# Substitutions in a minibinder against a VRR-NUC domain protein

The target was a VRR-NUC domain-containing protein from Ignavibacteriales, possibly just one domain of the full protein.

Target sequence: MSRADLNQSEIVRALRAVGATVHITSQVGGGFPDLVCAISGKNYLIEIKNKDARGKLSTSQLIFRDKWKGKVHVVETVDEALKVIGVNV

Its site comprised a glycine-rich loop ending in Phe32, a strand surface including His23 and Asn43, and a helix carrying Ser60, Phe64 and Lys67. The 88-residue binder met it mainly through helices 1, 2 and 4.

Starting binder: QEEEEDEDDEAFRKLSPETKRAFMAFVSAIIAVMEDPDDPAAQIARFEDVYEKMARMLRNGPLDDRNRKQLEAMASVLQGMIEELQSQ

All structures and outcomes here came from computation, with no laboratory measurement behind them.

## Helix 2 and the target's loop and strands

The first mutant combined F26I and V33E. Binder Phe26 had rested on target Val28 and Phe32, while Val33 grazed target Asn43. Predicted affinity fell sharply, and no reliable binding pose emerged. Losing the ring or placing a charge near the interface could each have been responsible.

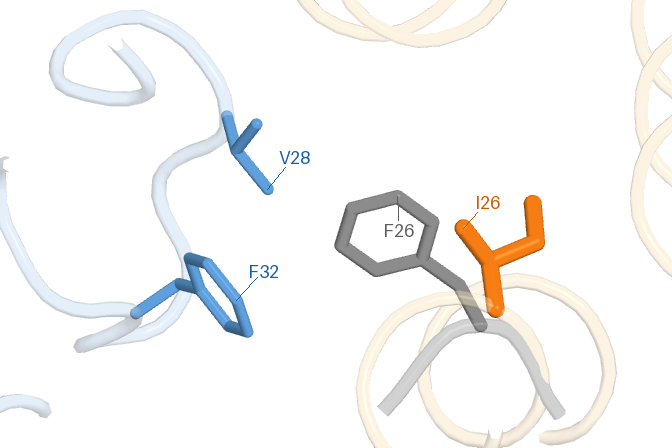
F26I laid onto the earlier design's pose near target Val28 and Phe32, with the old side chain gray, the new one orange and target residues blue. Each close-up shows one of several predicted models, with close polar atoms joined by dashes; a bond that most other predictions lack is treated as absent in the text.

V33Y alone replaced that same lightly touching valine. It outperformed the starting design in silico and became the running best. The tyrosine lay against target Val36 and Asn43 and hydrogen-bonded to Asn43 twice, once through backbone. Its reach and mixed aromatic and polar character probably suited this surface, even though binder Glu35 lost its salt bridge to target Lys71.

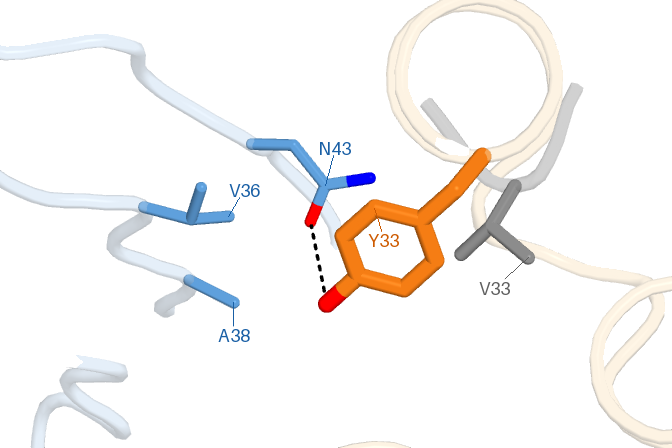
V33Y with target Val36, Ala38 and Asn43.

## Helix 4 along the strand

V77W changed a binder valine that sat against target Thr25. The mutant badly underperformed the running best in silico. It could not be placed on the target with confidence, suggesting too little room for an indole ring.

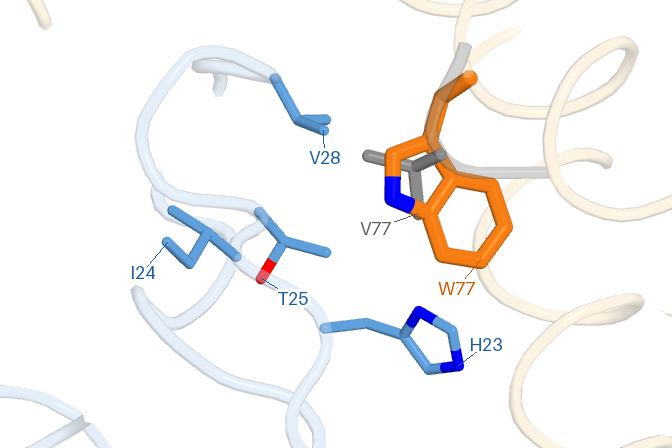
V77W with target His23, Ile24, Thr25 and Val28.

E84D shortened a binder glutamate that hydrogen-bonded to target Thr21 and touched both Thr21 and His23. Predicted affinity was essentially unchanged. Aspartate reached only His23, so the Thr21 bond appeared dispensable.

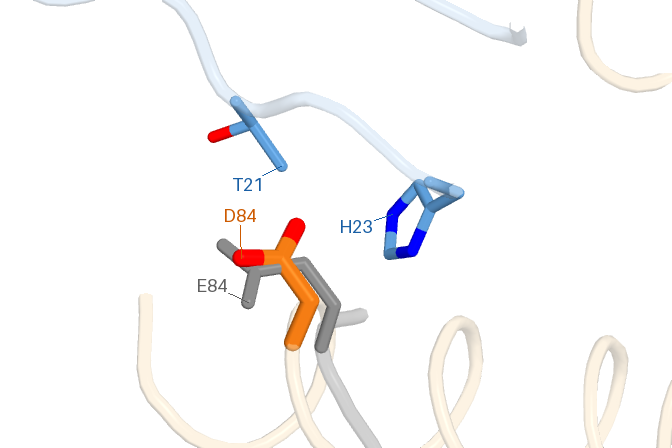
E84D with target Thr21 and His23.

E84Q removed that glutamate's charge instead. This mutant performed on a par with the running best in silico. Glutamine kept the hydrogen bond and both packing partners, implying that the charge mattered little. Glu84 stayed.

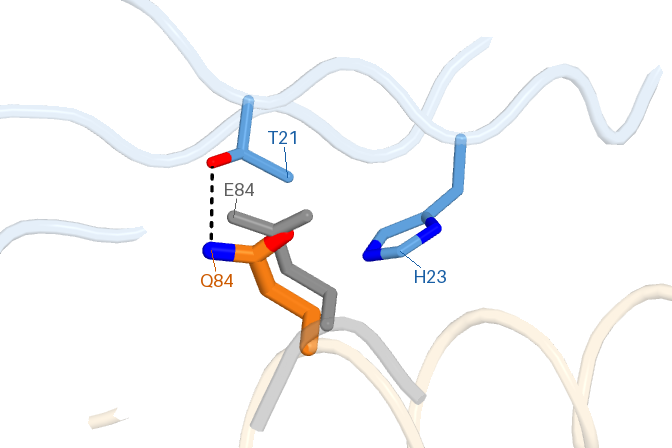
E84Q with target Thr21 and His23.

## The hydrophobic face of helix 2 and its neighbors

I31V trimmed a binder isoleucine lying against target Lys67 and Trp68. Predicted affinity decreased. Valine retained only Trp68, and the missing methyl group probably left the packing looser.

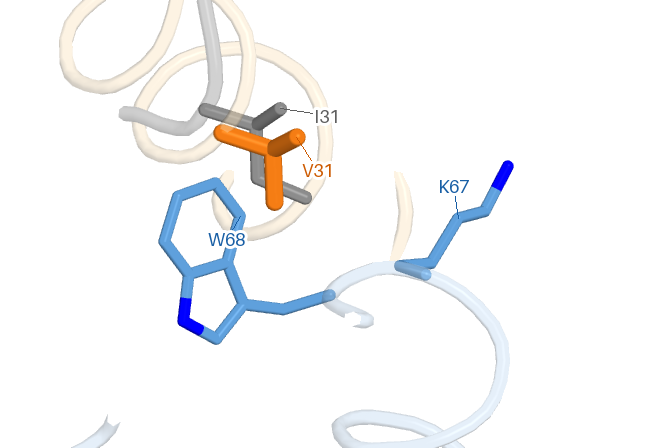
I31V with target Lys67 and Trp68.

F26L put leucine in place of the binder ring contacting target Val28 and Phe32. The result was a steep decrease in predicted affinity. Leucine touched only Val28, the binder shifted, and helix 2 lost contacts with target Ile63, Phe64 and Lys67. Together with the isoleucine mutant, this suggested that a branched aliphatic side chain could not replace the ring against Phe32.

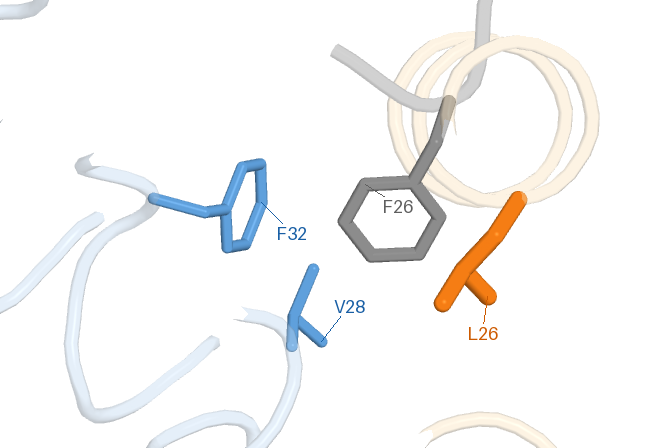
F26L with target Val28 and Phe32.

V27A came paired with E84K. Binder Val27 had touched target Phe32, Phe64 and Lys67, and Glu84 had contacted Thr21 and His23. The pair underperformed in silico. Alanine kept only Phe32, while lysine kept its packing but made no hydrogen bond. Since aspartate had shed that bond harmlessly, thinner packing at position 27 was plausible as the cause, though the charge reversal could not be excluded.

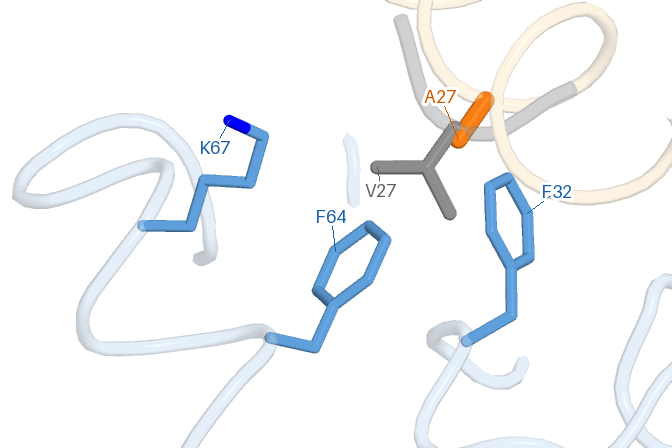
V27A with target Phe32, Phe64 and Lys67.

F12L and P37Y altered binder Phe12, which lay on target Gly30, and Pro37, which skimmed target Gly41 and Asn43. Predicted affinity held about steady, and neither was kept. Leucine met target Ser60 instead and tyrosine settled against Asn43, while binder Tyr33 lost target Val36. Gains and losses may have canceled.

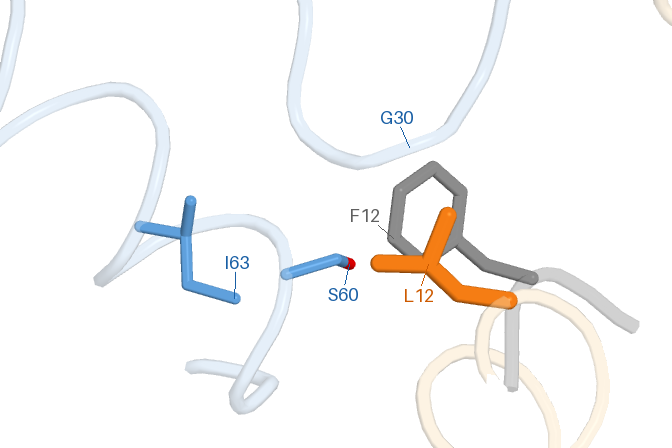
F12L with target Gly30, Ser60 and Ile63.

Another mutant carried M34L and G80T. Binder Met34 had spanned target Asn43, Tyr44, Leu45 and Trp68, whereas Gly80 hardly reached target His23. Predicted affinity went down. Leucine lost Tyr44, threonine remained marginal, and binder Tyr33 again lost target Val36. Leucine's shape may have fitted poorly beside Tyr33, but neither substitution was tested alone.

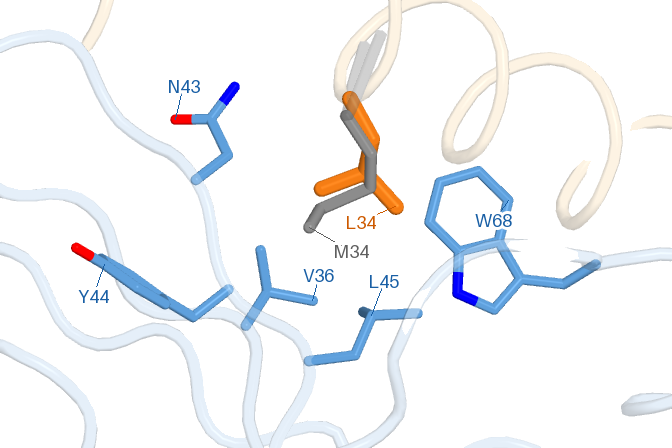
M34L with target Val36, Asn43, Tyr44, Leu45 and Trp68.

M34V replaced the same methionine, alongside A11R at a binder position with no stable target contact. This mutant outperformed the running best in silico and took its place, carrying both substitutions forward with Tyr33. Valine touched only target Asn43 and Leu45, and arginine brushed target Val28, Gly29 and Gly30.

The binder also shifted. Its Asp8 gained a hydrogen bond to the target's Gly30 backbone, Phe23 reached target Phe32, and Val27 reached target Trp68, although contacts with target Ile63 and Lys67 were lost. The new seating may explain the gain, but neither substitution could be credited separately.

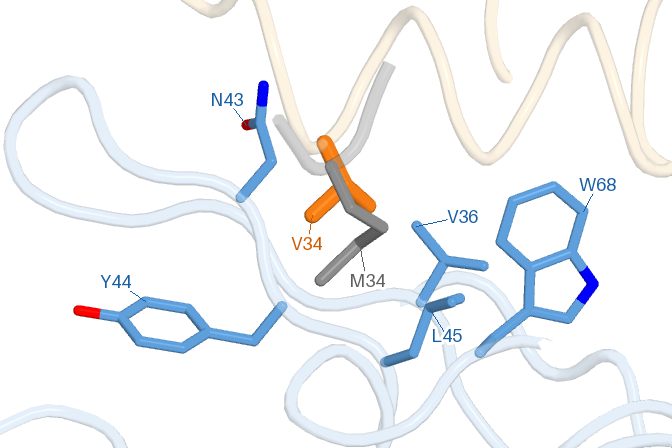
M34V with target Val36, Asn43, Tyr44, Leu45 and Trp68.

## The N-terminal region and the adjoining helices

D8P replaced the binder aspartate bonded to the target's Gly30 backbone. Predicted affinity dropped. Proline made no lasting contact, so the lost hydrogen bond was a likely cause, perhaps compounded by distortion of helix 1.

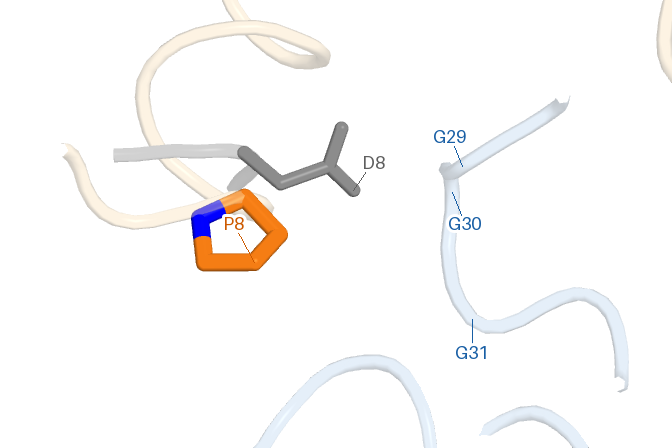
D8P with target Gly29, Gly30 and Gly31.

E3M changed a binder loop residue that had no consistent target partner. In silico, it made no real difference and was not retained. Methionine found no partner either, as might be expected near a loose chain end.

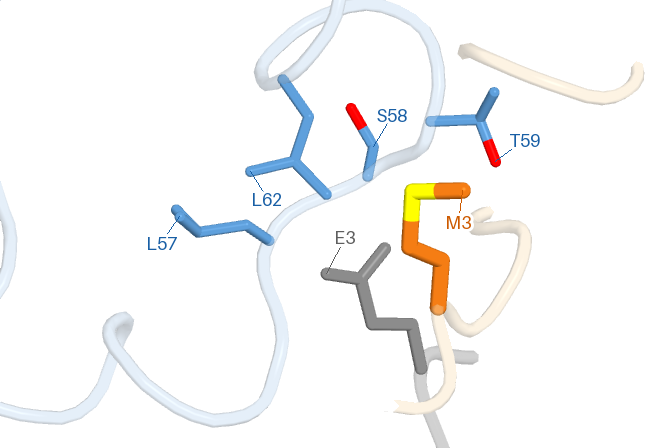
E3M with target Leu57, Ser58, Thr59 and Leu62.

F12Y and I30M were made together, where binder Phe12 covered target Gly30 and Ile30 touched target Phe32. The mutant underperformed in silico. Both contacts survived, methionine added target Val36, and binder Arg11 bonded to the target's Val28 backbone. However, binder Glu35 lost its packing and salt bridge with target Lys71, both present in the running best. That loss may have contributed, but the contacts gave no clear explanation.

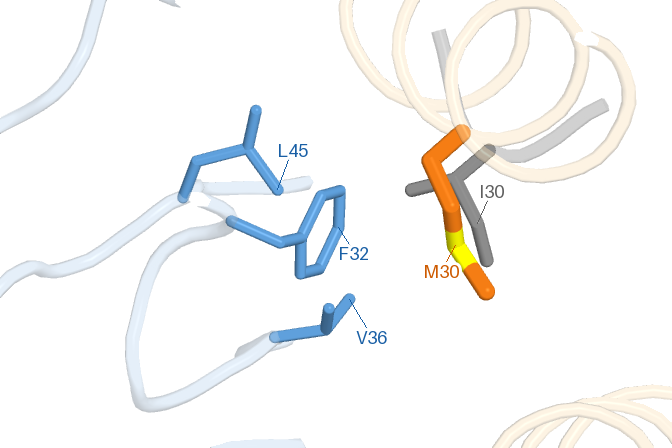
I30M with target Phe32, Val36 and Leu45.

D9E and E35G changed two acidic binder residues. Asp9 had hydrogen-bonded to target Ser58, Ser60 and the Thr59 backbone, and Glu35 had paired with target Lys71. Predicted affinity decreased. Glutamate contacted only Thr59, and glycine contacted nothing steadily. The longer acid probably fitted the serines poorly, while glycine removed the salt bridge and may have loosened helix 2; either could have hurt.

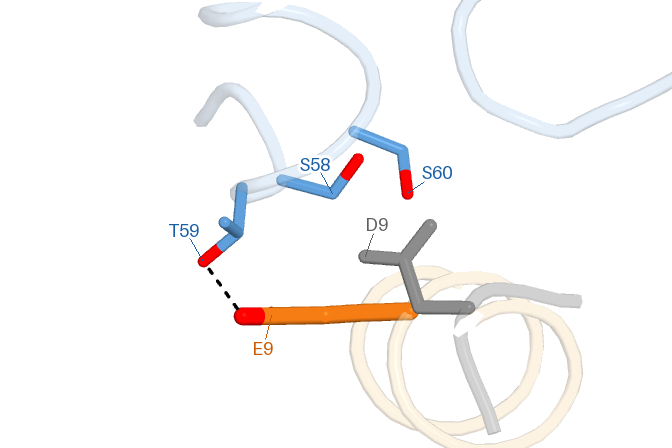
D9E with target Ser58, Thr59 and Ser60.

E3Y and M74L replaced the binder's unpartnered Glu3 and its Met74, which just reached target Val28. This combination underperformed the running best in silico. Tyrosine packed against target Leu62 and leucine against Val28, but binder Glu35 lost target Lys71 and binder Met81 lost target Val36. The new contacts apparently did not repay those losses.

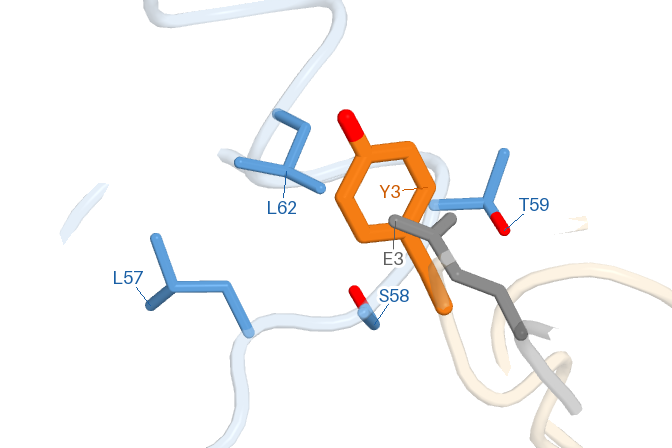
E3Y with target Leu57, Ser58, Thr59 and Leu62.

E3Q was combined with F23I. Binder Glu3 lacked a partner, whereas Phe23 nestled against target Val28, Gly30 and Phe32. Predicted affinity decreased greatly. Neither new residue held a target contact, the binder moved, and its Asp8 lost the bond to target Gly30. Because position 3 had tolerated methionine, removal of the ring was the likelier cause, although it was not isolated.

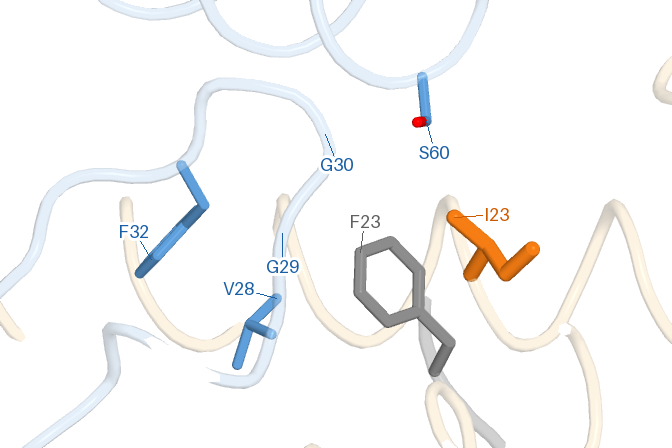
F23I with target Val28, Gly29, Gly30, Phe32 and Ser60.

## What this target wants from a binder

The best design overall carried A11R, V33Y and M34V. It far outperformed the starting design in silico, with a confidently predicted interface.

Final binder: QEEEEDEDDERFRKLSPETKRAFMAFVSAIIAYVEDPDDPAAQIARFEDVYEKMARMLRNGPLDDRNRKQLEAMASVLQGMIEELQSQ

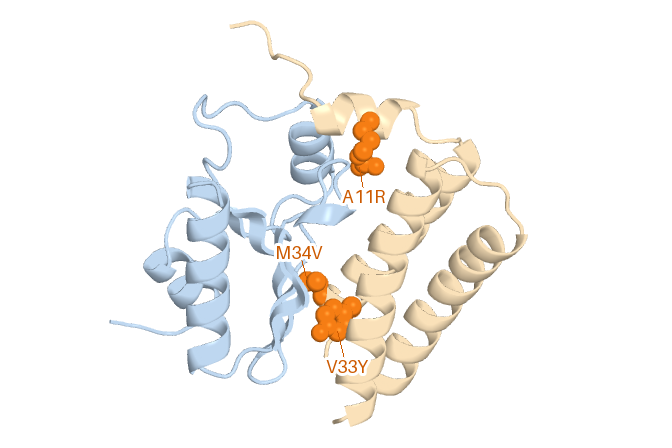
The final complex, with the target pale blue, the binder pale orange and side chains that differ from the start as orange spheres.

The predictions favored a hydrophobic center, with binder Phe23 and Phe26 against target Val28 and Phe32, supported by Val27, Ile30 and Ile31 across target Phe32, Phe64 and Trp68. Tyrosine at binder position 33 supplied both packing and hydrogen bonds at target Asn43. Valine at 34 was favored in combination with arginine at 11, and position 77 suited a compact side chain against target Thr25.

Around that center, the favored design kept short acids at binder positions 8 and 9 for target Gly30 and Ser58 through Ser60, and Glu35 for target Lys71. Binder positions 3 and 84 tolerated some variation. The predictions argued against aliphatic replacements for the two central rings, smaller side chains at 27 or 31, tryptophan at 77 and proline at 8, with the cases at 23 and 27 resting on paired substitutions.